# A nanobody against an FtsK gamma domain-containing protein

Target, an FtsK gamma domain-containing protein from Micrococcaceae: MLSDEDRDLLLQATELVVTTQFGSTPMLQRKLDLSYAQAERIMQVLESHQVVGSAQEPRPREVMVSVDRLASVLDRLKGEGGAP

Starting nanobody, numbered sequentially along the chain: EVQLLESGGGEVQPGGSLRLSCAASGFYLGYWPMSWYRQAPGKQREWVSTIKTSGSTEYAESVKGRFTISRDNAKNTLYLQMSSLRAEDTAVYYCAKGIGSPRRSISSESSYDYWGQGTLVTVKP

Predicted starting complex, target first:
């Protein structure tokens, strides 16, 4: 279970991955100033929510959400119960 | 893609007030730390204020009590309410998007990856 800070990072990571269409753990490390372990943990949570696909090292994970669906995905991950 | 467009600058008398706006597109403003910076002619750009993802706010000492940062997440817009304006507040004001939850240095320019083009505020002598 993620800390409160990790929940904020999850939402930020979602937006980064979806806007760039690049499911890269190193990219999250650099953009969010995270350890590899923390970035990979967040990527695994994104996988469980079908935002990214499975690990395909050395390739980036597939991004499963298009940019036009970003708002709805963020709302769901925030936990607002189907609100846009 | 990511864009920040400042507006609301203009000329004002000493002691006057202005509200600056920063319209964001390409990202959802409420999920990122957001800041105002300013640059007076011939000076380096300086940090003015930050609103964090939590909604908590911080201010440069020179503007505390006079400036209020706020946001409207539904309009994807950042604001800076400026009051008790002084000649030394004359500057181009910039909106900046943070790169995420850095542990420190919300006042460091390296913590921000996108910047607006700025809006000029002139406080008459």
């Amino acid at each position: 279970m993620l800390s409160d800070e990790d929940r904020d990072l999850l939402l930020q990571a979602t937006e980064l991955v979806v806007t760039t269409q690049f499911g890269s753990t190193p990219m999250l490390q650099r953009k969010l100033d995270l350890s590899y372990a923390q970035a990979e943990r967040i990527m695994q949570v994104l996988e469980s929510h079908q935002v990214v696909g499975s690990a395909q090292e050395p390739r980036p994970r597939e991004v499963m959400v298009s940019v036009d669906r970003l708002a709805s995905v963020l709302d769901r991950l925030k936990g607002e119960g189907g609100a846009p | 893609e990511v864009q920040l467009l400042e507006s609301g600058g203009g000329e004002v008398q000493p002691g006057g007030s202005l509200r600056l706006s920063c319209a964001a597109s390409g990202f959802y403003l409420g999920y990122w730390p957001m800041s105002w910076y300013r640059q007076a002619p011939g000076k380096q750009r300086e940090w003015v204020s930050t609103i964090k993802t939590s909604g908590s706010t911080e201010y440069a000492e020179s503007v505390k009590g006079r400036f209020t940062i706020s946001r409207d997440n539904a309009k994807n817009t950042l604001y800076l309410q400026m009051s008790s304006l002084r000649a030394e507040d004359t500057a181009v004001y910039y909106c900046a998007k943070g790169i995420g939850s850095p542990r420190r240095s919300i006042s460091s320019e390296s913590s921000y990856d996108y910047w607006g083009q700025g809006t000029l505020v002139t406080v008459k002598p």

The structures and binding effects described here are computed, so experiments might show something different.

## CDR3 and the middle of CDR1

Trial 1. What does Ser101→Thr, in the binder's CDR3 loop, do to the starting design?

Prediction: It makes a far poorer predicted binder. Ser101 only grazes target Gln12, yet with threonine the nanobody cannot be placed reliably on the target. So faint a contact does not explain the cost of an added methyl group.

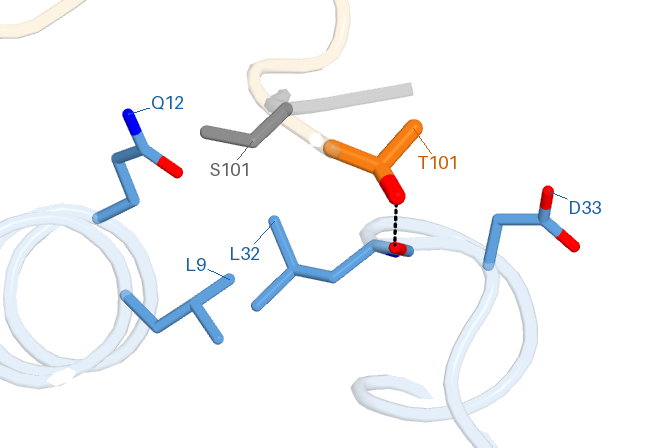
Ser101→Thr, with the old side chain gray, the new one orange, and target Leu9, Gln12, Leu32 and Asp33 blue. These views use one predicted model apiece and draw its polar contacts as dashes; a bond that most other predictions lack is treated as absent in the text.

Trial 2. How does the starting design respond to Tyr31→Ile in CDR1?

Prediction: The variant ranks far better and becomes the working design. Tyr31 lies against target Leu11, Leu74 and Lys78. Isoleucine keeps the leucines and the backbone hydrogen bond to target Gln12, while trading Lys78 for Glu15. A compact aliphatic side chain probably fits this leucine patch better than a bulky phenol. Elsewhere, binder Thr53 now rests against target Asp8 instead of hydrogen bonding to it.

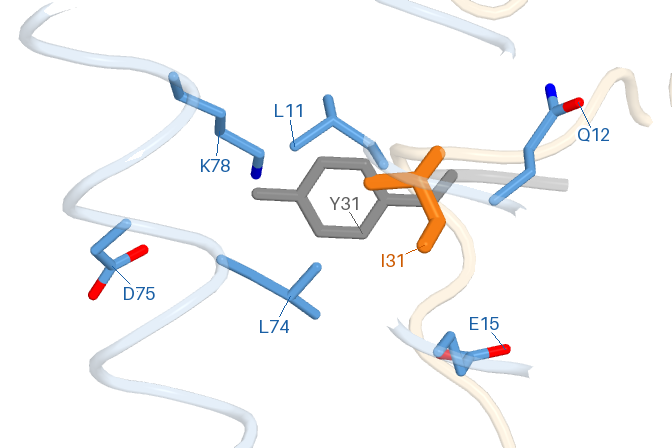
Tyr31→Ile among target Leu11, Gln12, Glu15, Leu74 and Lys78.

Trial 3. What if Ile31→Tyr is combined with Ser101→Thr, Pro102→Ser and Arg104→Gly in CDR3?

Prediction: The combination is expected to hurt greatly, and no dependable complex emerges. It undoes the previous gain and removes a salt bridge between binder Arg104 and target Asp33. Ser101 also lies against that aspartate in the working design, while Pro102 has no lasting partner. The blame cannot be divided among the mutations.

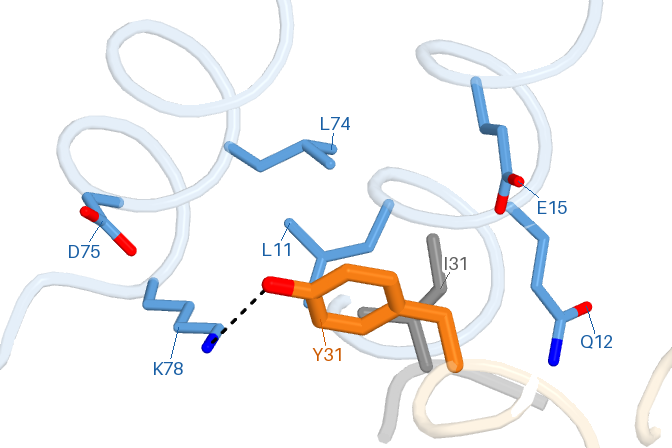
Ile31→Tyr with target Leu11, Gln12, Glu15, Leu74 and Lys78.

Trial 4. What follows from Arg104→Phe alone?

Prediction: This variant is predicted to bind worse. An uncharged ring cannot replace arginine's salt bridge to target Asp33, and it finds no stable contact of its own. Binder Pro102 settles against target Leu9, apparently without making up the loss.

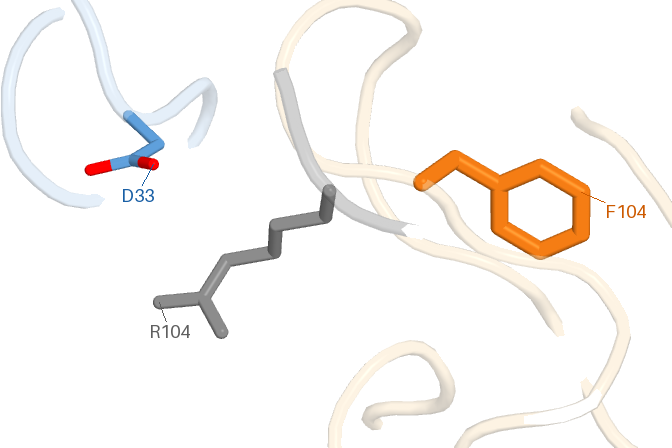
Arg104→Phe beside target Asp33.

Trial 5. How does Ile31→Lys fare in CDR1?

Prediction: It ranks far worse, with no trustworthy binding arrangement. Although target Glu15 offers an opposite charge nearby, isoleucine also covers target Leu11 and Leu74. Burying lysine's charge against those leucines is probably costly.

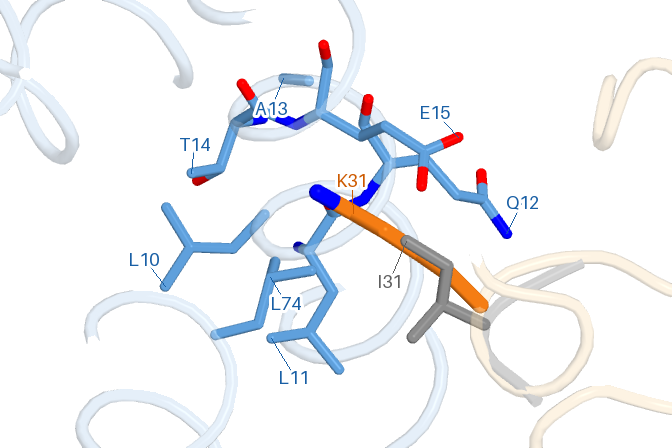
Ile31→Lys laid onto the earlier design's pose, near target Leu11, Gln12, Glu15 and Leu74.

Trial 6. What is the effect of Trp32→Ser, one position along?

Prediction: The result is a much poorer predicted binder. Trp32 spreads across target Gln12, Leu16 and Leu32 and hydrogen bonds to Glu15, whereas the serine variant has no convincing placement. Serine is likely too small to replace an indole, which offers both a broad nonpolar face and a hydrogen bond donor.

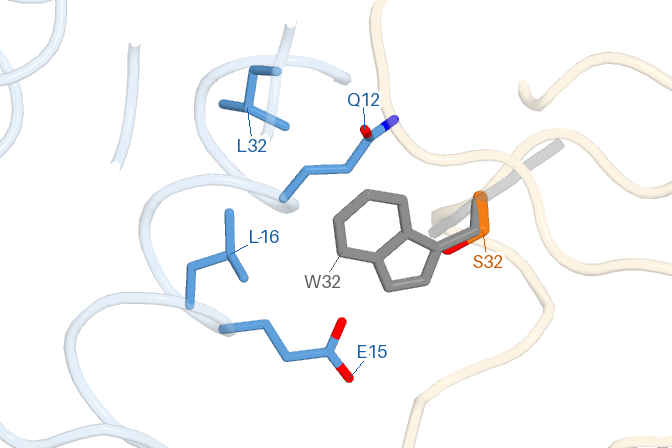
Trp32→Ser with target Gln12, Glu15, Leu16 and Leu32.

## Contacts across the three loops

Trial 7. What happens when Tyr28→Thr in CDR1 accompanies Ser101→Thr in CDR3?

Prediction: The pair is expected to help, and both mutations join the working design. Tyr28 rests on target Leu70, Ala71 and Leu74. Thr28 retains only Leu74 of these, but keeps the backbone hydrogen bond to target Glu15 and adds a side-chain bond to it. Binder residue 101 leaves target Asp33 to brush Glu5, Leu9 and Gln12. The new hydroxyl-to-carboxylate bond may contribute, though neither mutation is isolated here. Since Ser101→Thr hurts in trial 1, its effect may depend on the surrounding sequence.

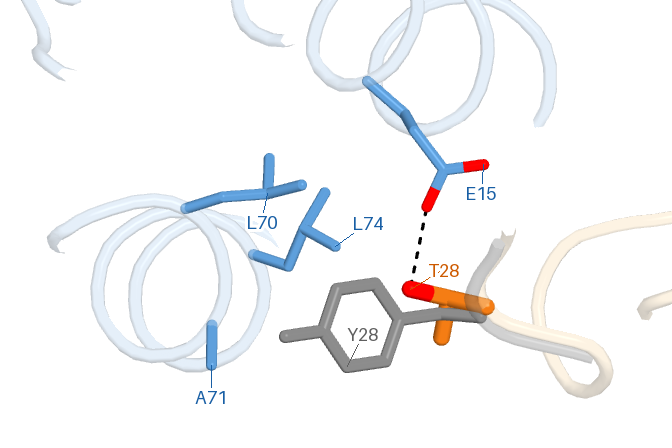
Tyr28→Thr near target Glu15, Leu70, Ala71 and Leu74.

Trial 8. How do Thr28→Lys in CDR1, Thr53→Leu in CDR2, and Arg103→Met and Arg104→Tyr in CDR3 perform together?

Prediction: They rank far worse, leaving the binding geometry uncertain. The mutations remove the hydroxyls through which binder Thr28 bonds to target Glu15 and binder Thr53, at this stage, to target Gln12. The arginines make only glancing contact with target Gln38 and Asp33. Lost polar pairing is a plausible cause, but no single culprit can be named.

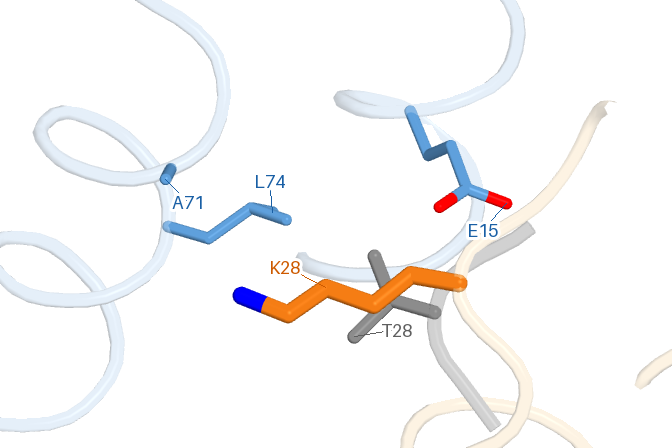
Thr28→Lys near target Glu15, Ala71 and Leu74.

Trial 9. What comes of Ile31→Thr in CDR1 with Pro102→Asp in CDR3?

Prediction: The variant is predicted to bind far worse. Thr31 stays against target Leu11 and even gains a hydrogen bond to Glu15, but loses Leu74. Binder residue 102 has no consistent contact in either form. The new bond may not repay the lost nonpolar cover, although the aspartate could also hurt by adding negative charge or loosening the loop.

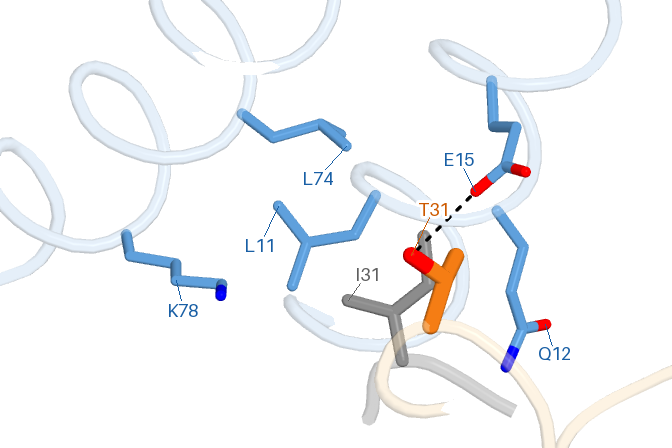
Ile31→Thr among target Leu11, Gln12, Glu15 and Leu74.

## The rim of the interface

Trial 10. Where do Pro33→Ser in CDR1 and Ile99→Val in CDR3 leave the design?

Prediction: It ranks about the same, so neither mutation is kept. Ser33 gives up proline's light touch on target Gln12. Val99 still skims target Lys31 and Leu32 but no longer Asp33, and binder Thr53 regains its hydrogen bond to target Asp8. The lost contacts seem too marginal to matter much.

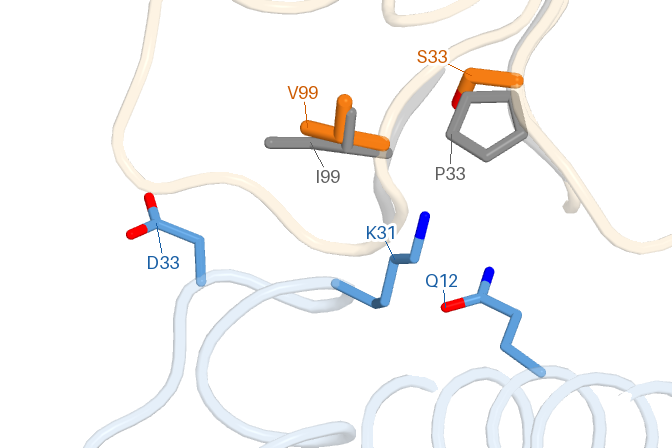
Ile99→Val and Pro33→Ser with target Gln12, Lys31 and Asp33.

Trial 11. What does Ser107→Thr do, farther along CDR3?

Prediction: It is expected to make little difference and is not carried forward. Neither side chain engages the target consistently, which fits a neutral exchange of small polar residues.

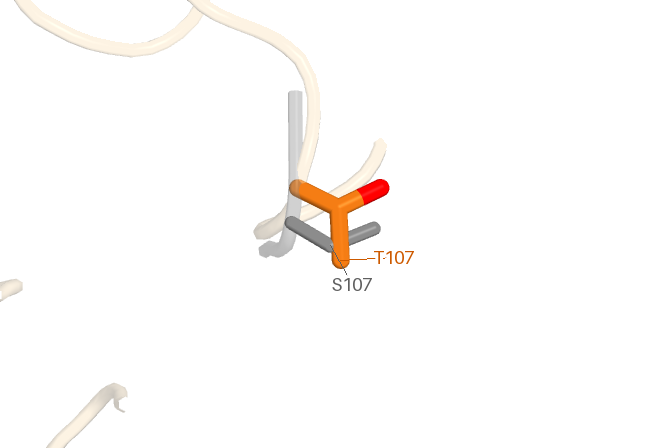
Ser107→Thr, with no target residue close enough to draw.

Trial 12. What results from Gly30→Ser and Pro33→Ile in CDR1, plus Ser107→Thr and Ser111→Ala in CDR3?

Prediction: This is a better predicted binder, and all four mutations enter the working design. Ser30 just reaches target Lys78, Ile33 loses proline's slight contact with target Gln12, and binder residues 107 and 111 remain unengaged. Elsewhere, binder Thr53 gains a hydrogen bond to target Asp8, and binder Thr101 a backbone hydrogen bond to target Gln12. Replacing glycine and proline changes the shapes a backbone can adopt, so the benefit may be indirect, but no one mutation can be credited.

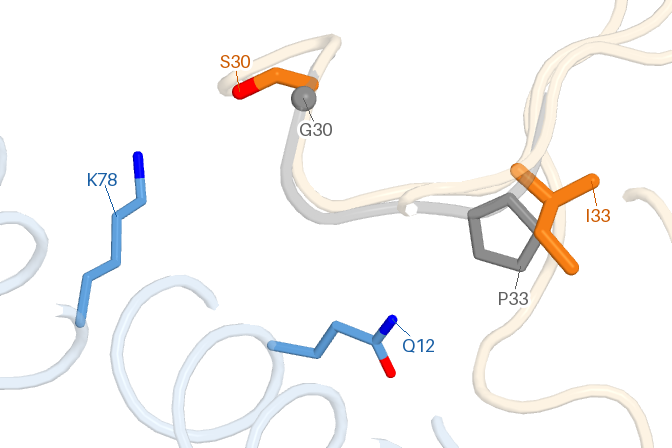
Gly30→Ser and Pro33→Ile with target Gln12 and Lys78.

## CDR1 and CDR3 along the target's helices

Trial 13. What is the effect of Ile31→Tyr together with Ile33→Pro, Thr107→Ser and Ala111→Ser?

Prediction: These reversions are expected to hurt badly, and the complex can no longer be modelled with confidence. Of the replaced residues, only Ile31 holds the target steadily, through Leu11, Gln12, Glu15 and Leu74. Trial 2 makes tyrosine the leading suspect, though the other mutations may contribute.

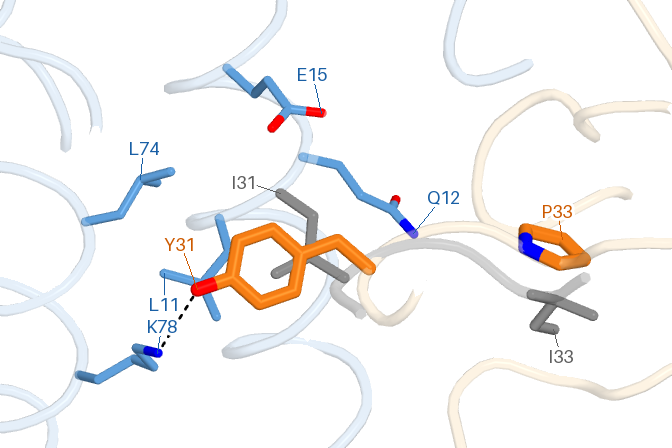
Ile31→Tyr and Ile33→Pro with target Leu11, Gln12, Glu15 and Leu74.

Trial 14. How does the working design take Trp32→Leu with Thr101→Tyr?

Prediction: The variant ranks far worse and finds no reliable position on the target. Leucine is smaller than tryptophan and cannot make its side-chain hydrogen bond to target Glu15. Tyrosine may crowd the spot where Thr101 nestles against target Glu5 and Leu9. Either change could account for the drop.

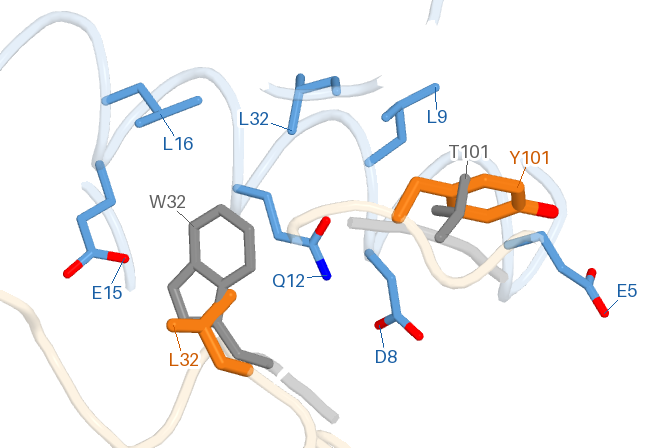
Thr101→Tyr and Trp32→Leu with target Glu5, Leu9, Gln12, Glu15, Leu16 and Leu32.

Trial 15. What does Leu29→Ile do in CDR1?

Prediction: Predicted binding is essentially unchanged, and the working design keeps leucine. Neither isomer has a persistent target contact. Binder Arg103 gains a hydrogen bond to the backbone of target Asp33, with no evident benefit.

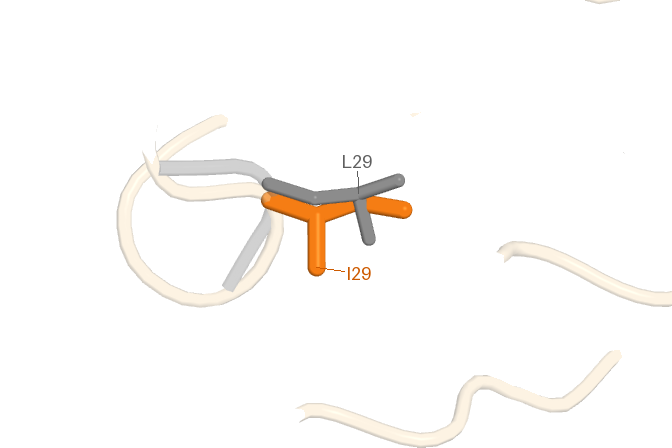
Leu29→Ile, with no target residue near enough to show.

Trial 16. How do Ile99→Leu and Arg103→Leu fare in CDR3?

Prediction: Together they give a poorer predicted binder. Leu99 sits more firmly against target Lys31, but Leu103 loses arginine's fleeting contacts with target Asp33, Leu34 and Gln38. Binder Thr101 shifts from target Leu9 to Asp8 and adds a hydrogen bond to Gln12, while binder Pro102 meets target Glu5. Losing the Leu9 contact or a positive charge near Asp33 may outweigh these gains.

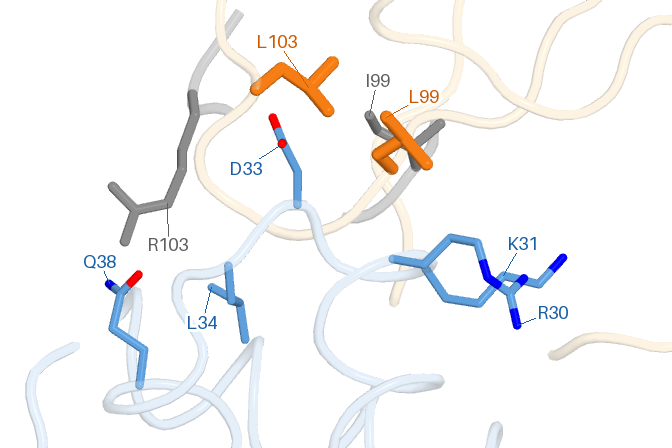
Ile99→Leu and Arg103→Leu with target Lys31, Asp33, Leu34 and Gln38.

Trial 17. What follows from Phe27→Trp, Thr28→Val and Ile31→Val in CDR1, with Ile99→Arg in CDR3?

Prediction: The variant is predicted to bind much worse. Val28 lies against target Leu70 and Leu74 and keeps the backbone bond to Glu15, but lacks threonine's hydroxyl bond. Val31 retains target Leu11 and Leu74 but no longer reaches Glu15. Binder residues 27 and 99 remain peripheral. A looser hold on target Glu15 is a reasonable inference, although the mutations are not tested separately.

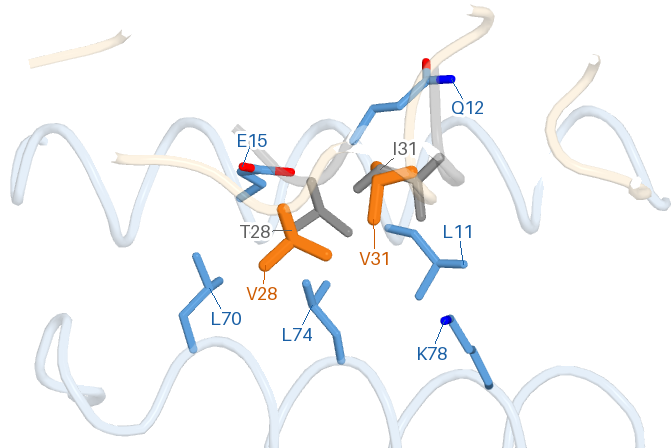
Ile31→Val and Thr28→Val with target Leu11, Gln12, Glu15, Leu70 and Leu74.

## The whole interface

The best design comes from trial 12 and ranks far better than the start, with a confidently modelled interface. It carries Tyr28→Thr, Gly30→Ser, Tyr31→Ile, Pro33→Ile, Ser101→Thr, Ser107→Thr and Ser111→Ala.

Final sequence: EVQLLESGGGEVQPGGSLRLSCAASGFTLSIWIMSWYRQAPGKQREWVSTIKTSGSTEYAESVKGRFTISRDNAKNTLYLQMSSLRAEDTAVYYCAKGIGTPRRSITSESAYDYWGQGTLVTVKP

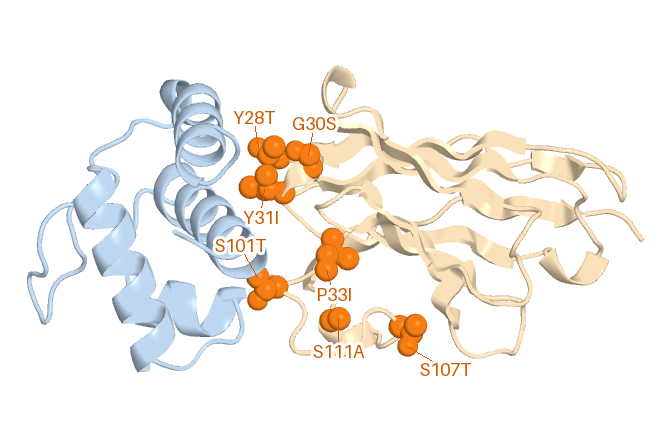
The final complex, with the target pale blue, the binder pale orange, and side chains that differ from the start as orange spheres.

The predictions favor a binder whose CDR1 covers the target's leucines while hydrogen bonding to target Gln12 and Glu15. Binder position 31 prefers a medium-sized aliphatic side chain, with isoleucine the best of those tried. Position 32 favors tryptophan's broad ring and hydrogen bond donor. Position 28 appears to suit a small hydroxyl side chain facing target Glu15, though that evidence comes from combined mutations.

Around this core, the predictions favor a positive charge at binder position 104, opposite target Asp33. Small polar residues complete the modelled interface, with binder Thr53 at target Asp8 and binder Thr101 at target Glu5, Leu9 and Gln12, although Thr101 is tolerated only in some sequence backgrounds.

The clearest things to avoid in the binder are tyrosine or lysine at 31, serine at 32 and phenylalanine at 104. Threonine or valine at 31 and leucine at 32 are also suspect, since each appears only in a combination that ranks far worse. Conservative swaps at 29 and 107 are expected to change little.